Design review: a minibinder against a TfoX/Sxy family protein

The target, a TfoX/Sxy family protein from Pseudomonadota: MANSLAGEVAYTLRGLGDVEVRRFFAGSSLRLGGVQFAFVMKGVLYLRVNDLTRGKFEDAGCKPFSYAGGDRKMTVASYYEAPADVMEDPSMLRRWVRDAHRAAIQAKSAGRRGWQRRAKRT

The starting 64-residue minibinder: MKELFKILKEDKEFREQFYELAEAFAESNGLEYPEFEGIIFFNDPEHFKVFEVFVKEQYKLLQQ

The two are predicted to dock like this:
């Protein structure tokens, strides 16, 4: 059994189906049905959001994922920190993960970017 | 920049991870089509600079 945060979360979510943990940069990706709905970086779980769910994360005081290089920071508002009370309650976590998975599926459907990319290799 | 493209060409798993994050960034900023080879950061040269530093740092951490 994994001792990482990602492994613990995947174990909690085992009733949802085949939750897979994979490497995601120096952290971990969580996937359900081959679709990434979350990732862990620097000990923090980030859940995929959409326009319907972002507000509840913001109301909970959660921040979007961001990364920095040099003197600039970039924000990825498609992923937000999971609230601490959600992390402490397996039933809430499962519900929030279902929303995250739905958001991730919606993103793939709405903005599909096939590996063809319309740009040709040269 | 060429170092990032070399890593992306040679490491399939890293390339997929780059794509996931680049696509999520494009969605957050209303970008229509993030070409993994640079369309997202082509729309914002300073973003590419920041993203490249992040990716290189992550790649270095994986080498530990």
């Amino acid at each position: 059994m994994a001792n990482s945060l990602a492994g613990e979360v995947a174990y909690t979510l085992r009733g949802l189906g085949d939750v897979e943990v994979r490497r995601f940069f120096a952290g971990s990706s969580l996937r359900l049905g081959g679709v990434q709905f979350a990732f862990v970086m620097k000990g923090v779980l980030y859940l995929r959001v959409n326009d319907l769910t972002r507000g509840k994360f913001e109301d909970a005081g959660c921040k979007p994922f961001s990364y920095a290089g040099g003197d600039r920071k970039m924000t990825v508002a498609s992923y937000y920190e999971a609230p601490a009370d959600v992390m402490e309650d397996p039933s809430m976590l499962r519900r929030w993960v279902r929303d995250a998975h739905r958001a991730a599926i919606q993103a793939k459907s709405a903005g599909r970017r096939g590996w063809q990319r319309r740009a040709k290799r040269t | 920049m060429k170092e990032l493209f070399k890593i992306l060409k040679e490491d399939k798993e890293f390339r997929e991870q780059f794509y996931e994050l680049a696509e999520a960034f494009a969605e957050s900023n209303g970008l229509e089509y993030p070409e993994f080879e640079g369309i997202i950061f082509f729309n914002d040269p300073e973003h590419f600079k920041v993203f490249e530093v992040f990716v290189k740092e992550q790649y270095k951490l994986l080498q530990q």

The binder's second and third helices cover a hydrophobic site that includes target Phe24, Phe25, Met41, Phe65, Tyr67, Met74 and Val76. Nearby, they hydrogen-bond to the backbone of target Phe25, Ala26, Ala77 and Ser78 and form a salt bridge with target Arg48. All structures and binding effects here are computed estimates awaiting experimental confirmation.

Each step modifies the baseline, the best design so far. Residues belong to the binder unless marked as the target's.

Step 1. Glu35Thr replaces a strand residue with no steady target contact. The substitution is predicted to be advantageous and enters the baseline. Thr35 only grazes target Trp115, while Glu23 and Glu32 gain salt bridges to target Arg48 and Arg118, respectively, and Ser28 loses its hydrogen bonds to target Ser78. The benefit is probably indirect.

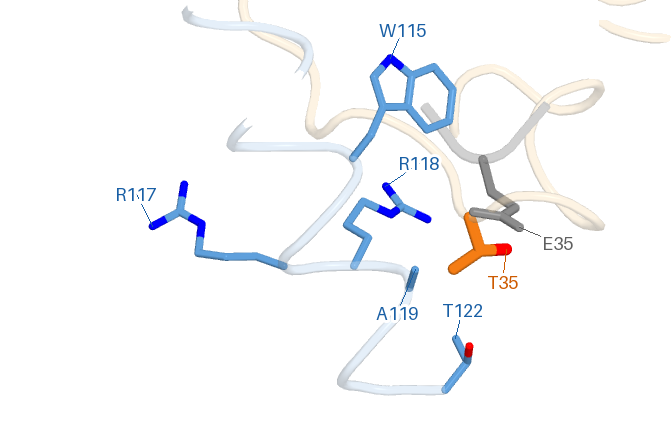
Glu35Thr near target Trp115, Arg117 and Arg118, with the old side chain gray, the new one orange and target residues blue. In every panel, a dashed line is a polar contact in that particular model; the text goes by what most predictions agree on, which may be fewer bonds.

Step 2. Pro34Tyr changes a strand residue resting on target Trp115, and Gln58Glu a third-helix residue touching target Phe25 and Ala26. The pair ranks better and is kept. Tyr34 has no steady partner, and Glu58 retains the hydrogen bond to target Ala26's backbone. Phe51 and Phe54 now reach target Met74, which may help, but neither substitution can be credited alone.

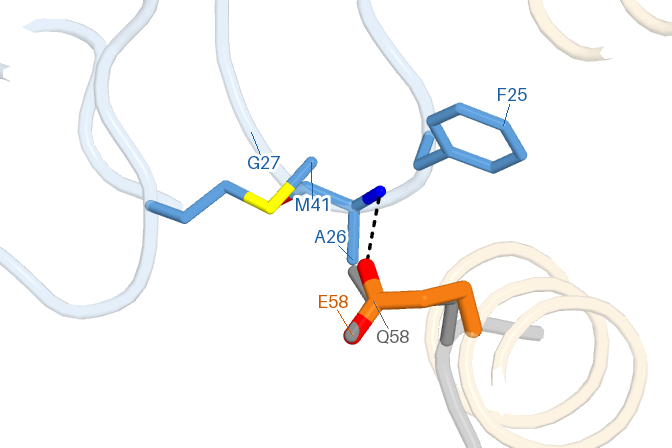
Gln58Glu beside target Phe25, Ala26 and Met41.

Step 3. Ser28Leu alters a second-helix residue that hydrogen-bonds to target Ala77's backbone. Predicted binding is far weaker, and the baseline stands. The model cannot place this variant reliably; leucine lacks the hydroxyl and probably needs too much room.

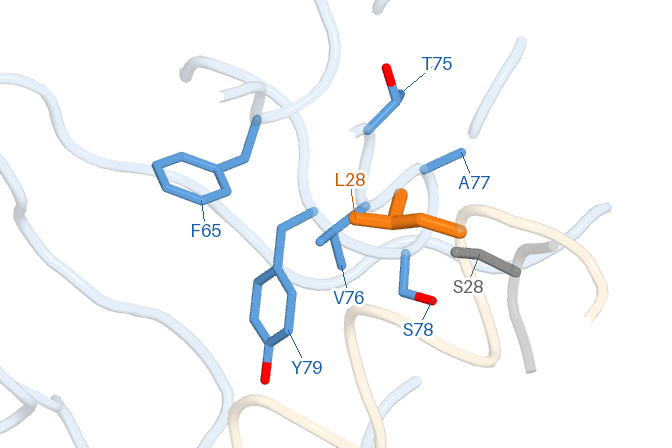
Ser28Leu overlaid on the baseline pose, near target Val76, Ala77 and Ser78.

Step 4. Leu62Ile acts late in the third helix, where leucine touches target Arg23. The variant is expected to be a stronger binder and becomes the baseline. Ile62 lies against target Phe25 and Ala26 instead, suggesting that its branching suits this nonpolar loop.

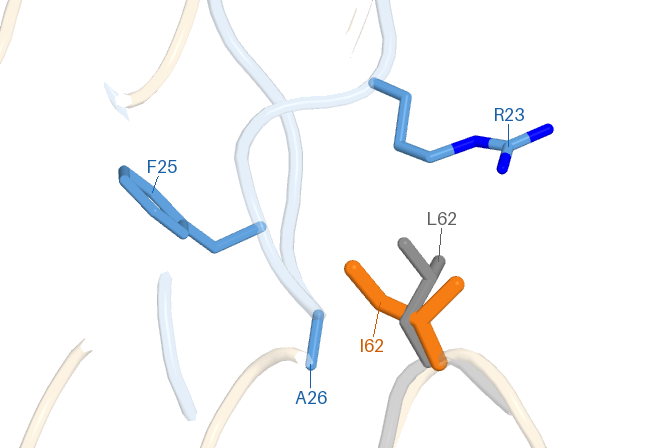
Leu62Ile with target Arg23, Phe25 and Ala26.

Step 5. Phe51Leu trims a third-helix side chain lying against target Met74. It ranks better and is carried forward. Leu51 keeps that contact, Leu21 trades target Phe24 and Val76 for target Met74, and Glu23 regains a salt bridge to target Arg48 lost in step 2. The smaller residue may let the helices settle differently.

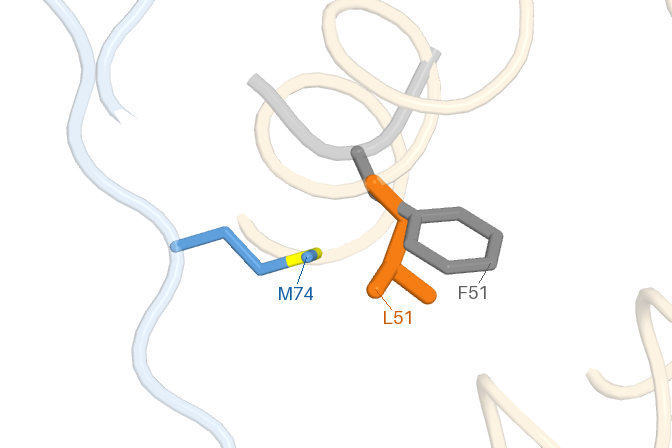
Phe51Leu beside target Met74.

Step 6. Glu58Tyr replaces the residue that touches target Phe25 and bonds to target Ala26's backbone. By the model, the variant is far less likely to bind, and it is dropped. No dependable complex emerges, perhaps because the ring cannot fit where glutamine and glutamate both hydrogen-bond.

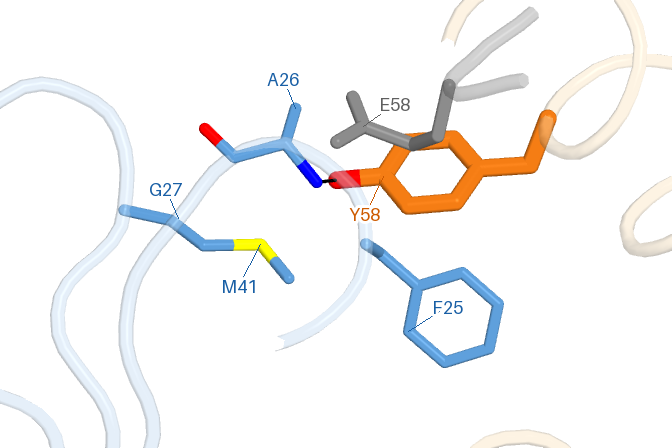
Glu58Tyr near target Phe25, Ala26 and Gly27.

Step 7. Val50Met lengthens a third-helix residue in contact with target Met74. Predicted binding is weaker, so valine stays. Met50 meets target Arg72 instead, apparently a poor exchange for compact hydrophobic packing.

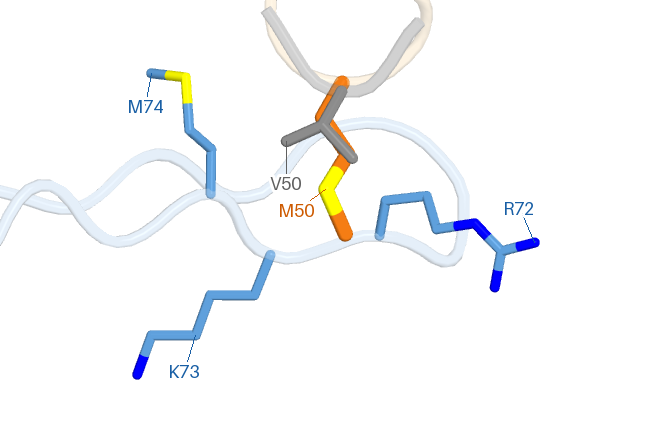
Val50Met with target Arg72, Lys73 and Met74.

Step 8. Leu21Met changes a second-helix residue touching target Phe25 and Met74. It ranks worse and is set aside. Met21 spreads over target Phe24, Phe25, Phe39, Phe65 and Val76 but leaves target Met74. That loss, or methionine's flexibility, may outweigh the wider reach.

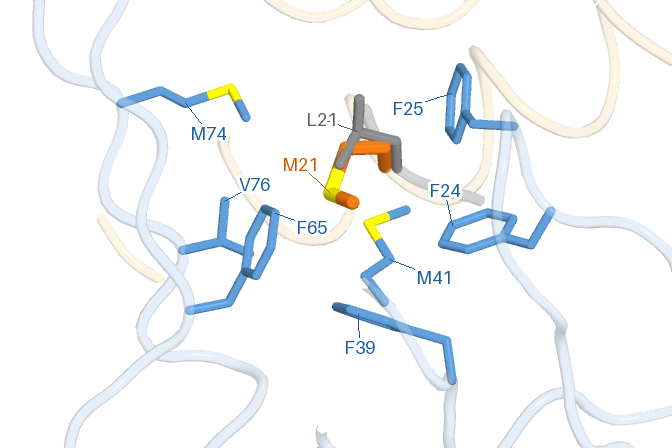
Leu21Met among target Phe24, Phe25, Phe65 and Met74.

Step 9. Gln17Met replaces a second-helix residue that rests on target Phe24 and Phe25 and hydrogen-bonds to the latter's backbone. The substitution is predicted to be severely damaging and is rejected. Methionine preserves the packing but loses the hydrogen bond, the likely cause.

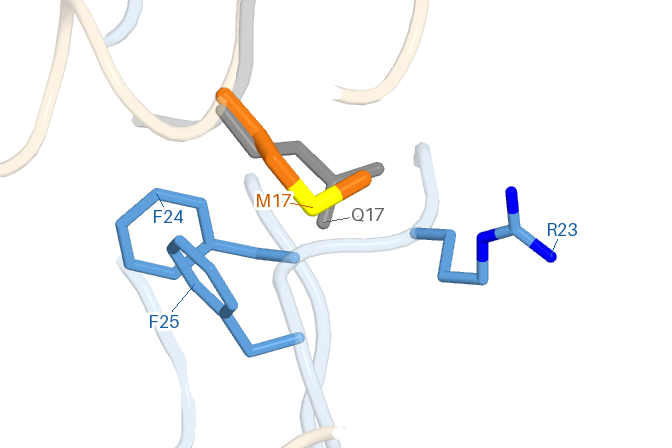
Gln17Met beside target Arg23, Phe24 and Phe25.

Step 10. Glu32Trp alters a loop residue that currently has no steady target partner. The variant is expected to be a weaker binder and is not kept. Trp32 finds no partner either; Leu21's separation from target Met74 suggests an indirect cost.

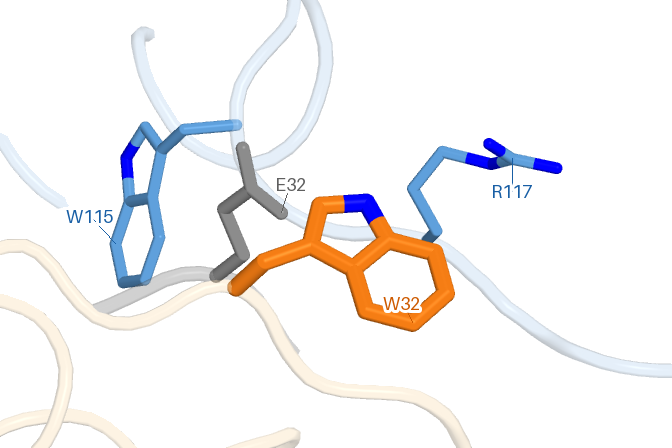
Glu32Trp near target Trp115 and Arg117.

Step 11. Tyr34Ile changes a strand residue without steady target contact, while Glu46Trp replaces a third-helix residue salt-bridged to target Arg72. Together they rank far worse, and both are discarded. Ile34 remains unengaged, and Trp46 merely leans on the arginine. Losing the charge pair plausibly contributes, though the substitutions are not separated.

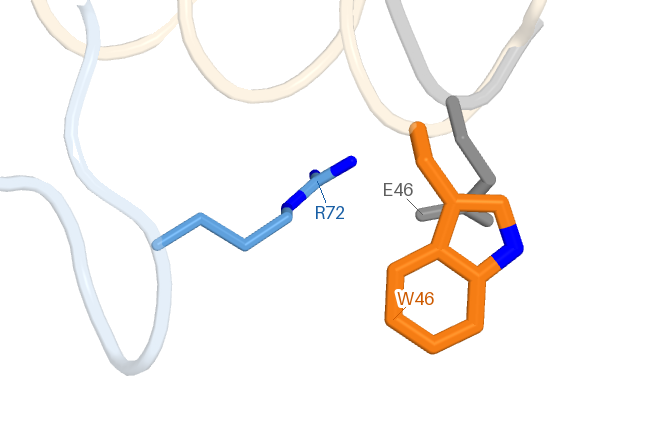
Glu46Trp beside target Arg72.

Step 12. Phe18Tyr adds a hydroxyl to a second-helix ring that only brushes target Phe25. Predicted binding weakens, leaving the baseline unchanged. Tyr18 is equally peripheral, but Glu23 loses target Arg48 and Glu57 loses target Tyr67, so the hydroxyl may shift how the helices sit.

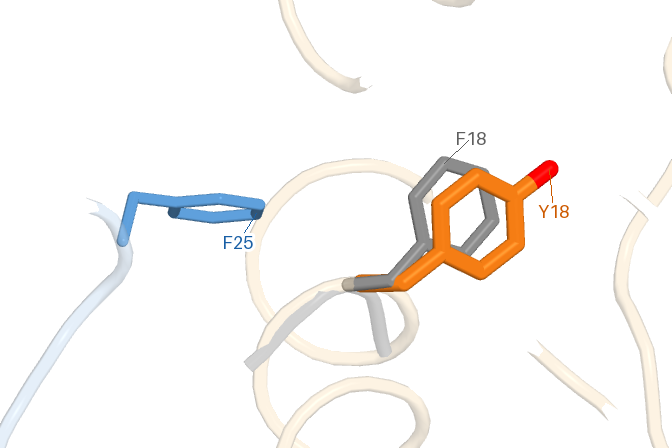
Phe18Tyr near target Phe25.

Step 13. Val50Ala and Leu61Met change third-helix residues touching target Met74 and Ala26, respectively. The model finds this variant far less likely to bind, and it is dropped. Met61 scarcely reaches its partner. Ala50 still meets target Met74, but Leu21, Leu51 and Phe54 no longer do. That loosening may explain the result, without singling out either substitution.

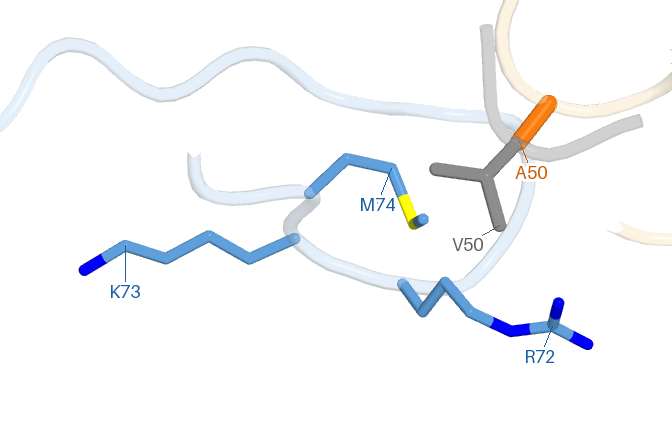
Val50Ala with target Arg72, Lys73 and Met74.

Step 14. Phe18Leu removes the ring grazing target Phe25, and Glu32Asp shortens an unengaged loop residue. The combination is predicted to be very damaging and is not adopted. Neither position changes its contacts, but Leu21 and Leu51 lose target Met74, possibly reflecting altered packing within the binder.

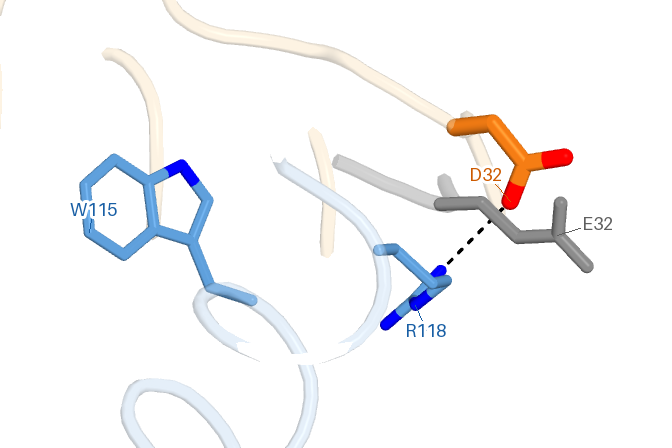
Glu32Asp near target Trp115 and Arg118.

Step 15. Ala24Val enlarges a second-helix residue that sits against target Tyr79 and bonds through its backbone to target Ser78. Phe54Leu shrinks a third-helix residue spanning target Phe25, Met41, Phe65, Tyr67 and Met74. The pair ranks far worse and is rejected. No trustworthy arrangement is found; crowding at 24, a cavity at 54, or both could be responsible.

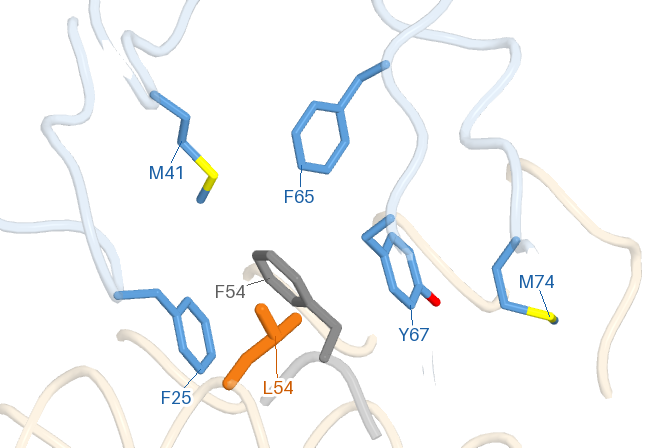
Phe54Leu among target Phe25, Met41, Phe65, Tyr67 and Met74.

Step 16. Tyr19Leu replaces a second-helix residue with no steady target contact. A weaker binder is expected, so tyrosine remains. Leu19 is also unengaged, and although Glu23 loses its salt bridge to target Arg48, the contacts offer no direct explanation.

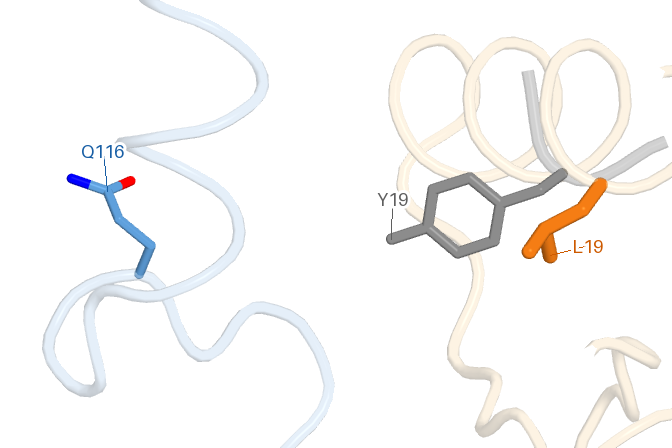
Tyr19Leu near target Gln116.

Step 17. Phe25Tyr modifies the binder's second-helix ring on target Met74 and Val76, while Leu61Lys puts a charge against target Ala26. The pair is predicted to be tolerated, ranking about the same, and the baseline stays. Both positions keep their packing, though Lys61 approaches the like charge of target Lys42. The effects could be small or could cancel.

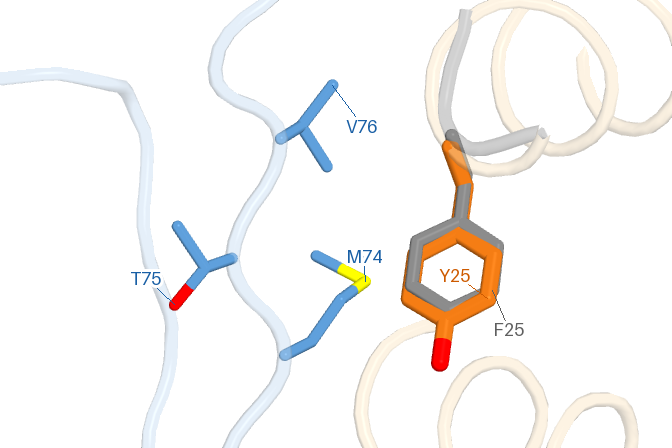
Binder Phe25Tyr with target Met74, Thr75 and Val76.

Step 18. Glu3Pro changes an unengaged residue near the N-terminus. Glu27Asp shortens a second-helix residue that pairs with target Arg48 and hydrogen-bonds to target Ser78. Predicted binding is stronger, and both join the baseline. Pro3 makes no steady contact, whereas Asp27 rests on target Ser78 and forms salt bridges with target Arg48 and Arg117. The added pairing is a plausible reason, but proline may contribute too.

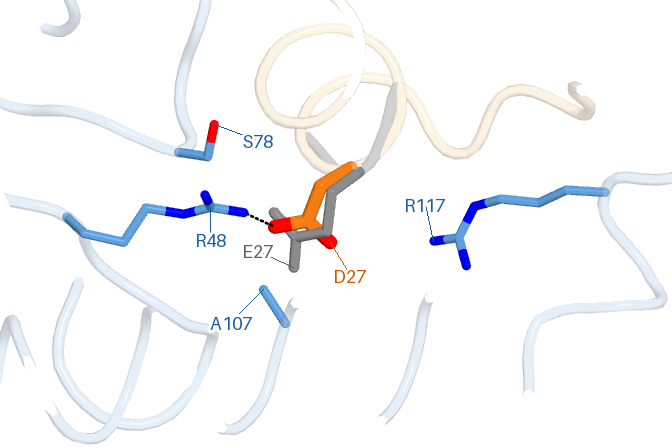
Glu27Asp with target Arg48, Ser78 and Arg117.

Step 19. Gln17Ile replaces the glutamine lying on target Phe24 and Phe25 and bonded to the latter's backbone. It ranks worse, and glutamine stays. Ile17 extends the packing to target Arg23 but, like methionine, loses the hydrogen bond, again suggesting that the amide matters.

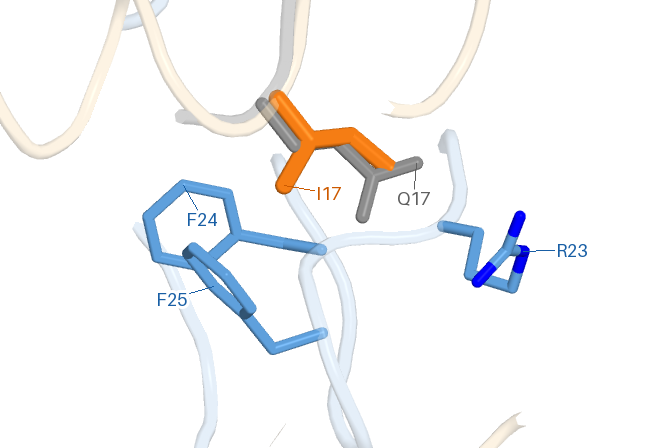
Gln17Ile beside target Arg23, Phe24 and Phe25.

The best design comes from step 18 and ranks far better than the start. It carries Glu3Pro, Glu27Asp, Pro34Tyr, Glu35Thr, Phe51Leu, Gln58Glu and Leu62Ile, and its interface is predicted with confidence.

Its sequence: MKPLFKILKEDKEFREQFYELAEAFADSNGLEYYTFEGIIFFNDPEHFKVLEVFVKEEYKLIQQ

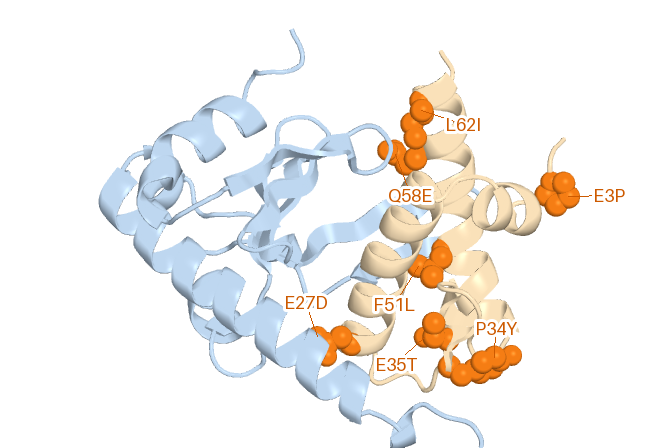
The final complex, with the target pale blue, the binder pale orange and side chains that differ from the start as orange spheres.

Against this target, the predictions favor closely fitted hydrophobic side chains around target Phe25 and Met74. Leu21 and Phe54 span both. Phe14, Val55 and Ile62 add to the cover on target Phe25, while Val50, Leu51 and an aromatic residue at binder position 25 surround target Met74. Several designs that rank worse lose packing on that methionine.

Around this core, the model prefers polar side chains that reach the target backbone: glutamine at 17, a small serine at 28 and glutamate at 58, where glutamine also makes the bond. Acidic residues suit the basic rim, with Glu20 meeting target Lys108, Glu23 and Asp27 meeting target Arg48, Asp27 also reaching target Arg117, and Glu46 pairing with target Arg72.

The predictions argue against hydrophobic replacements at 17, bulky ones at 28 or 58, and methionine at 21 or 50. Enlarging Ala24, shrinking Val50 or Phe54, and removing Glu46's charge look risky, though each appears only in a pair. Even Phe18, Tyr19 and Glu32 deserve caution, since replacing them weakens predicted binding despite little direct contact with the target.